Substitutions in a minibinder against tRNA pseudouridine synthase B

The surface that this binder covers on tRNA pseudouridine synthase B from Bacteroidota is formed by a helix, the strands beside it and nearby loops, and it mixes nonpolar and charged side chains. The binder has 63 residues and meets it with two helices. All structures and outcomes here are model predictions, untested by experiment.

Target sequence: MTDEGIVFLIDKPYGWTSFDVVKKVRNALRVKKVGHAGTLDPLATGLLVVCAGKMTKQIDRYQSQEKEYEGTFVIGKTTESFDLEREIKDVSEIGHIQAEDLLAASTKLTGDLLQVPPMHSAIKKDGKRVYLAARKGETVEMDPRPVTVSDFEITGVNLPEVHFRIVCSKGTYIRSLARDFGELLGVGAYLSRLVRTRIGNLRLDDADQLPDLIEKLKEARHENP

Starting binder: SKEYYIKRIIGYIELIQRNTRRLIKALDAEKKQLFAIKLLILNIEYYTKKLIEISEEFKEVIS

Folding the sequences together gives this model.
């Protein structure tokens, strides 16, 4: 590892947490300081920026950058988490939905918004916040947070699937946009596929596949006398 | 400020071009997907309105 540190562009595999990726890279590098610059949900794929060594000082800079996503909302159904981590439930028939309805909904979700984060973002798998809420019998209320959605393009439709491209500020939850999109349409929705394609000027097309990167890092470690 | 307007104008032009290419492909297909065709027309209309709006602002900046 160089004195300057290094930045990795990684295509996060489906089902892995962002922390799983960091741990894998840290173990392969055998360097203590490794972190990522913006969480991807386990069921999302795409661009994860991982910084090692002195470059961990730049994590906040990458985290602050505009993000671009591609993905799919499924309308007429929803889940408690607004993605596939929870059971799908039917909400409404969708035969009345027209193209104009989709554009009107995406237009209302474009611009400066006050977004309520999804409840499950505050509830972690380790159970600390869920445990505290469960002990008190309380629902955790999430305050709205300002975000900017600079573009919400519907790129294709095969109902009930609605394909999108979204450009947004840090801290925007695409699961919240799925919820809000479904509510505006009156039929419910959930996020079935999500790919982060860009962070600022960094593009997924330039990212490494994780297994290939890990193999290269292990080979470089053995070849450096 | 001039750079801000230039970047936005180019961006809307690129979005219009992409949606126009998609529309041409959809209209040329043997199976017409009418819902998708209508959506592509609406996308082109939307980004064209945005281009006109930002272009009017830019003309005032450069006058």

At the start, Arg18, Asn19 and Arg22 on the binder's first helix gather around target Glu153. On its second helix, Phe35, Leu39 and Leu42 cover a largely nonpolar patch around target Ala99, while Asn43 hydrogen-bonds to the backbone of target Ile154. Each design is made from, and compared with, the best so far, called the incumbent.

True or false: L15A with L39Q is predicted to cost the binder some binding. False; binding is about the same, and the incumbent stays. Binder Leu15 originally rests against target Glu153, and Leu39 against target Ala99, Ile154 and Val157. The variant docks differently, with Gln39 hydrogen-bonding to target Lys24 and touching target Pro211. The tie therefore does not show that the original patch accepts glutamine.

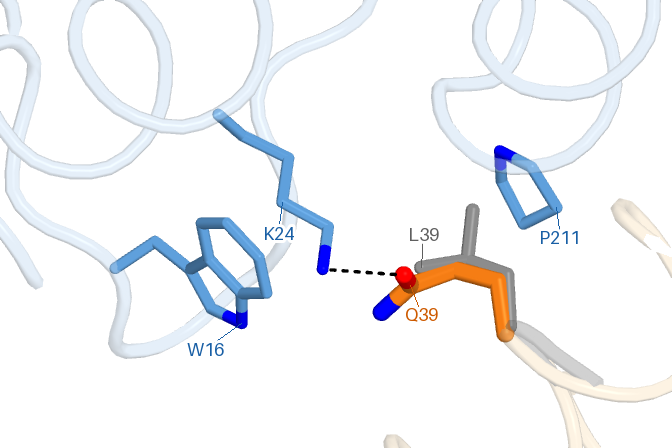
L39Q near target Trp16, Lys24 and Pro211, with the old binder laid onto the new pose (old side chain gray, new orange, target residues blue). Throughout, dashed lines are the polar contacts of just the one model drawn; the discussion ignores those that don't recur across predictions.

Do F35W and L42Y weaken or strengthen the modelled grip? They weaken it greatly. Binder Phe35 nestles among target Ile97, Gln98, Ala99, Leu102, Val157 and Leu159, while Leu42 lies against target Ala99 and Glu100. The variant cannot be placed reliably. The larger rings may crowd these sites, though neither can be blamed alone.

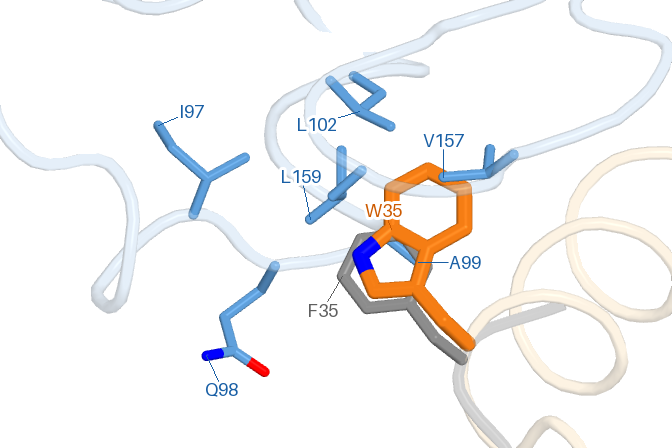
F35W laid onto the earlier pose, among target Ala99, Leu102, Val157 and Leu159.

Is predicted binding gained or reduced with F35M and L39H? It is sharply reduced, and no dependable docking emerges. Methionine replaces a rigid ring with a flexible chain, and histidine brings polar atoms to where binder Leu39 meets nonpolar target residues. Either could spoil the fit.

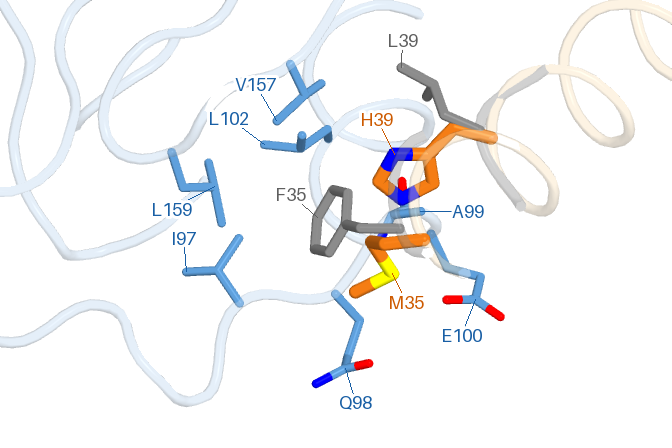
F35M and L39H laid onto the earlier pose, near target Ala99, Leu102 and Val157.

What is the computed verdict on A36N? It is beneficial, and this design becomes the incumbent. Binder Ala36 makes no lasting contact, whereas Asn36 leans on target Val157 and hydrogen-bonds to its backbone. The amide probably helps by reaching a polar group on the strand that alanine cannot bond with.

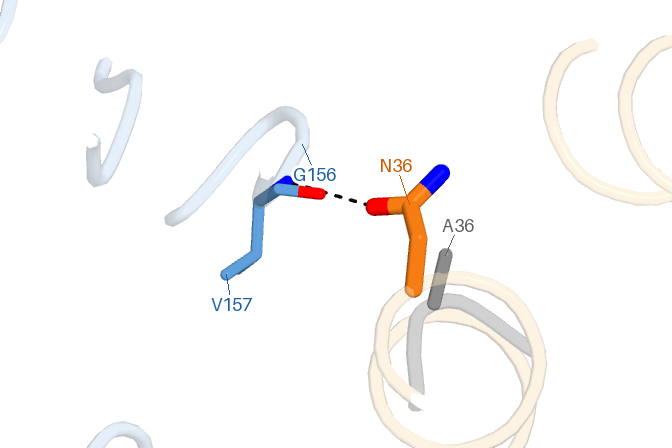
A36N beside target Gly156 and Val157.

Is there any predicted binding penalty from R22N with F35V? Yes, there is a penalty. Binder position 22 gives up its salt bridge to target Glu153, and Val35 reaches only Ala99 and Leu159 of the target pocket. New contacts, including those of binder Leu39 and Leu42 with target Leu103, apparently do not compensate. Either substitution could be responsible.

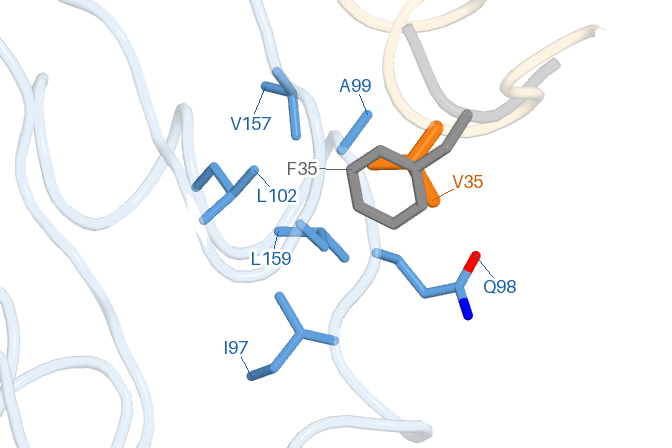
F35V among target Ala99, Leu102, Val157 and Leu159.

Compared with the incumbent, does the version with L39W and Y46S have better predicted binding? No, it declines steeply. Tryptophan may be too bulky for the space that binder Leu39 fills, and serine is probably too short to replace Tyr46 against target Leu103 and Thr107. With no trustworthy bound arrangement, both explanations remain tentative.

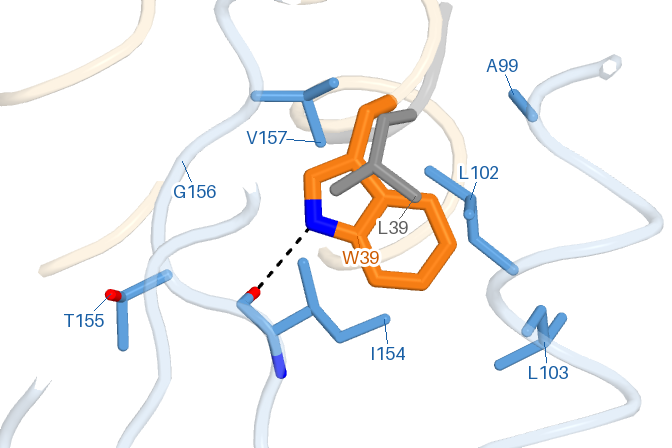
L39W near target Ala99, Leu103, Ile154 and Val157.

True or false: R22N with L40Y is expected to cost binding. False; the predicted gain is large, and both substitutions are carried forward. Binder Leu40 only grazes target Thr155, but Tyr40 hydrogen-bonds to its backbone. Binder Leu39 also shifts from target Val157 toward Leu103 and Gly156. Because Asn22 again gives up the salt bridge to target Glu153, the tyrosine is a plausible source of the gain, but it is not tested alone.

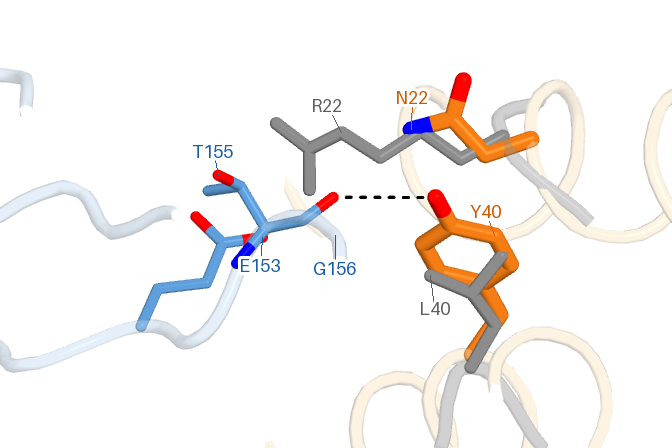
R22N and L40Y beside target Glu153, Thr155 and Gly156.

Would N19L with K59E loosen or tighten the predicted hold? The pair loosens it severely, leaving no convincing placement. Binder Asn19 hydrogen-bonds to target Glu153, which a leucine side chain cannot do. Binder Lys59 has no regular partner on the target, so suspicion leans toward N19L, although the charge reversal may contribute.

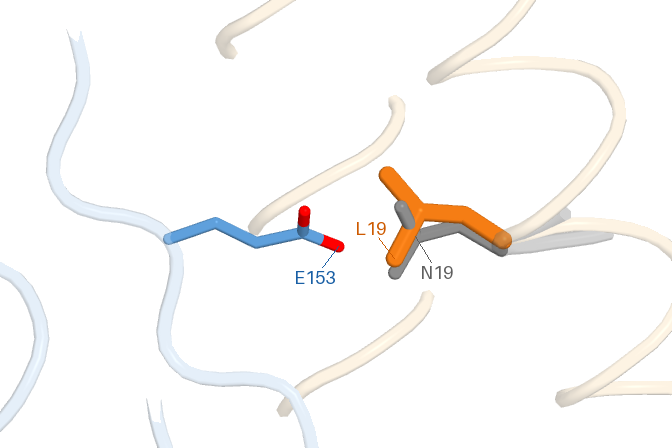
N19L beside target Glu153.

Does modelled binding rise or fall with R18H and F35L? It falls. Binder His18 loses the salt bridge that arginine makes with target Glu153, and Leu35 no longer reaches target Ile97 or Leu102. A charge pair and some pocket packing disappear together, so this design cannot divide the cost between them.

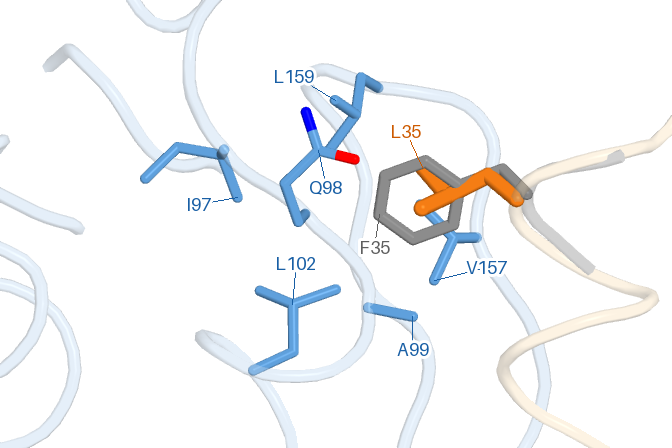
F35L among target Ile97, Ala99, Leu102 and Val157.

What verdict does the prediction give on N43H? It is strongly detrimental. Binder His43 still touches target Ile154 but lacks asparagine's hydrogen bond to its backbone, and binder Leu39 and Leu42 lose touch with target Leu103. Binder Arg8 picks up bonds to target Ser150 and Asp151, evidently not enough. The small amide seems to help seat the second helix against the strand.

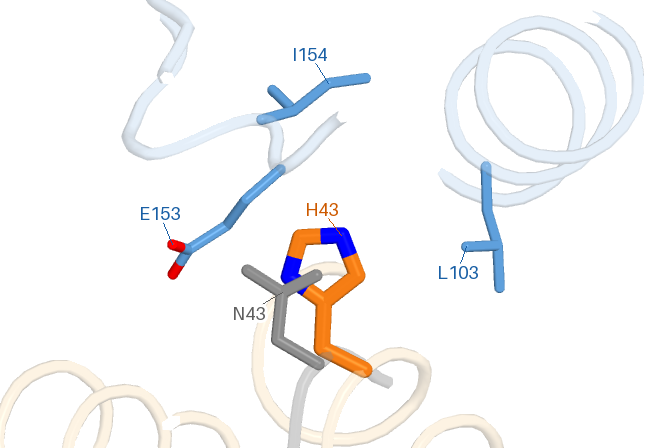
N43H near target Leu103, Glu153 and Ile154.

Does R8K carry a computed binding penalty? None, and no bonus either, so the incumbent keeps Arg8. Neither side chain holds a steady contact with the target here, and the positive charge is preserved, which probably explains the tie.

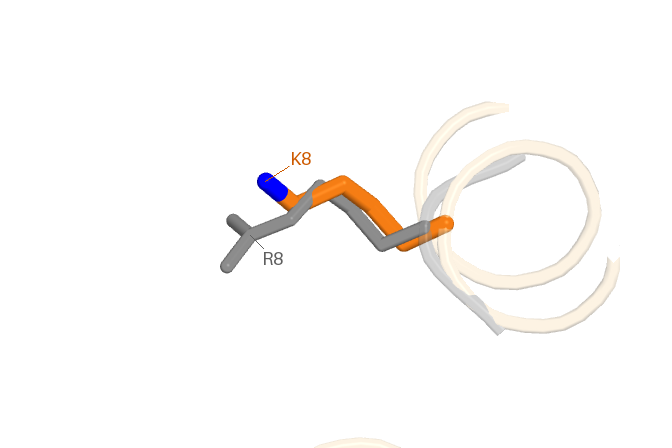
R8K, with no target residue close enough to be drawn.

Does the design with L39I and N43Y improve on the incumbent's predicted binding? No, binding declines. Binder Ile39 keeps target Ile154 but trades Leu103 and Gly156 for Ala99 and Val157. Binder Tyr43 retains a hydrogen bond to the backbone of target Ile154 and adds others to target Ser106 and the Phe152 backbone. These contacts look favorable and do not explain the decline.

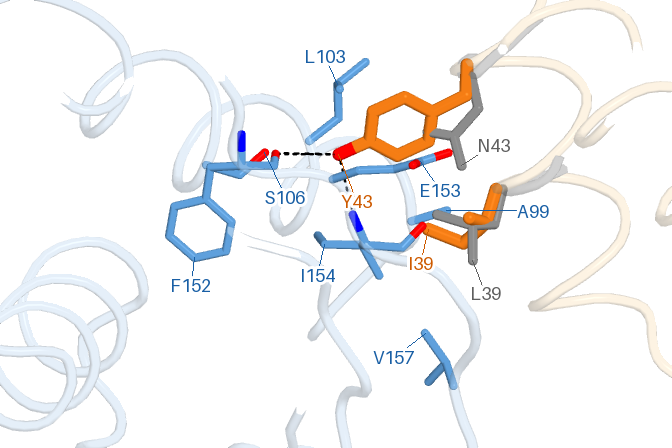
L39I and N43Y near target Ala99, Ser106, Phe152 and Ile154.

True or false: R18P with L42F would cost binding in the model. True, and the loss is large. Binder Pro18 cannot form the salt bridge to target Glu153, and proline tends to distort a helix. Binder Phe42 keeps target Leu103 but loses Ala99 and Glu100, while binder Tyr40 loses its bond to the target backbone. Both substitutions may do harm.

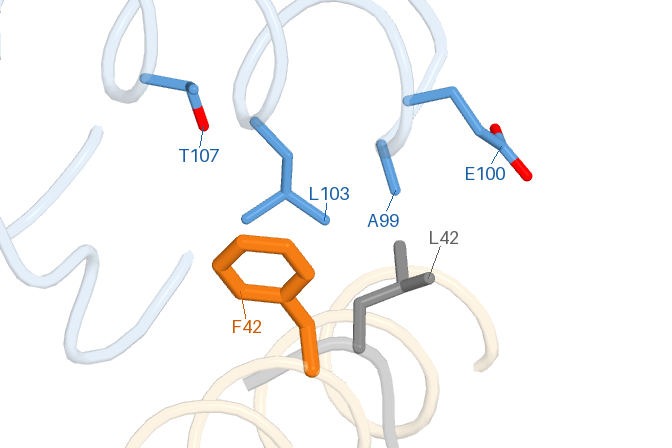
L42F near target Ala99, Glu100, Leu103 and Thr107.

Does R18H by itself weaken or strengthen the predicted grip? It weakens it greatly. Binder Arg18 sits near the like-charged target Arg165, but its salt bridge to target Glu153 appears to outweigh any repulsion, and His18 finds no lasting contact. The contacts do not explain why the earlier pairing with F35L suffers less.

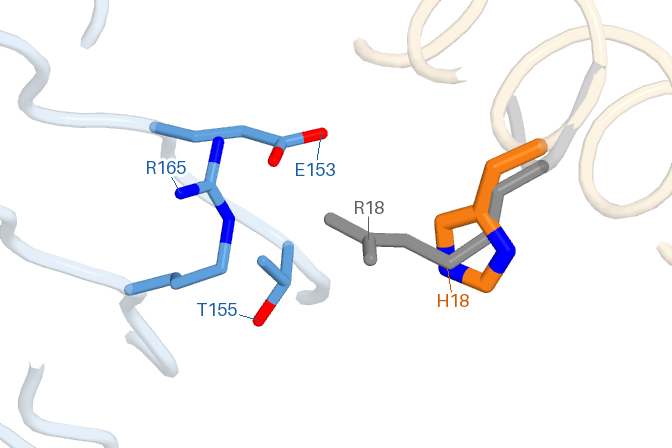
R18H near target Glu153, Thr155 and Arg165.

Is computed binding gained or reduced with L15S and K25E? It is gained, and both join the incumbent. Binder Leu15 only brushes a charged patch, whereas Ser15 hydrogen-bonds to target Glu153 and Arg165. Elsewhere, binder Arg8 gains a salt bridge to target Glu66, and Tyr40 loses its bond to target Thr155. A small hydroxyl plausibly suits the patch better than leucine does. Binder Glu25 makes no steady contact, but its charge could still play a part.

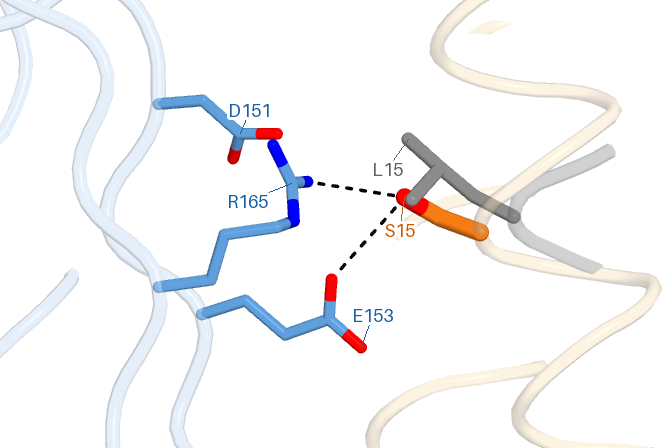
L15S beside target Asp151, Glu153 and Arg165.

What is the predicted verdict on F35L alone? It is strongly detrimental. Binder Leu35 keeps target Gln98, Ala99, Val157 and Leu159 but loses Leu102, suggesting that it fills the pocket less fully than phenylalanine. The hydrogen bond from binder Tyr40 to the backbone of target Thr155 returns without rescuing the design.

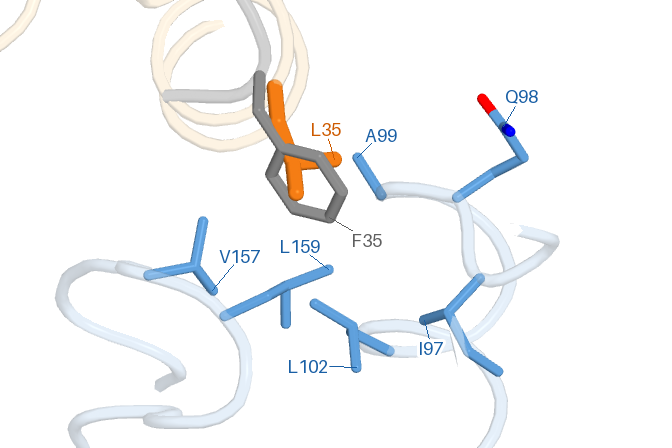
F35L among target Gln98, Ala99, Leu102, Val157 and Leu159.

The best design overall carries L15S, R22N, K25E, A36N and L40Y. It is predicted to bind far better than the start, and its interface is modelled with confidence.

Final binder: SKEYYIKRIIGYIESIQRNTRNLIEALDAEKKQLFNIKLYILNIEYYTKKLIEISEEFKEVIS

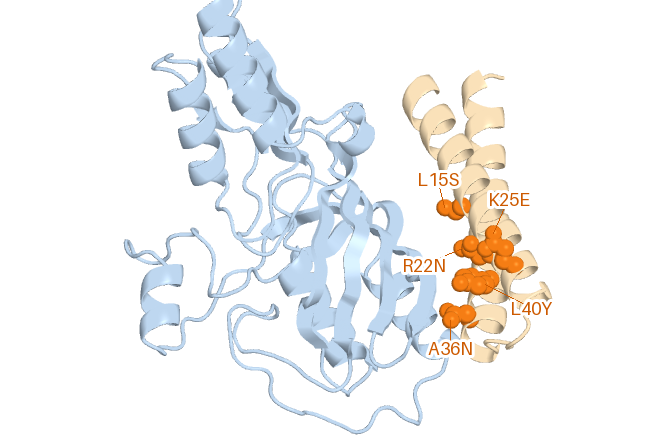
The whole final complex, with the target pale blue, the binder pale orange and side chains that differ from the start as orange spheres.

On the target's nonpolar patch, the predictions favor phenylalanine at binder position 35, reaching target Leu102, supported by leucines at 39 and 42, though these two are only varied alongside other changes. Along the target strand they favor binder Asn36 and Asn43, whose amides bond to the backbones of target Val157 and Ile154. Binder Tyr40 is favored together with Asn22, although its own hydrogen bond does not persist.

Around target Glu153, the predictions favor a positive arginine at binder position 18 and, on the evidence of paired substitutions, small hydrogen-bonding side chains at 15 and 19. They argue against histidine at 18 or 43 and leucine at 35 and, less directly, against aromatic rings at 39 or 42 and proline at 18.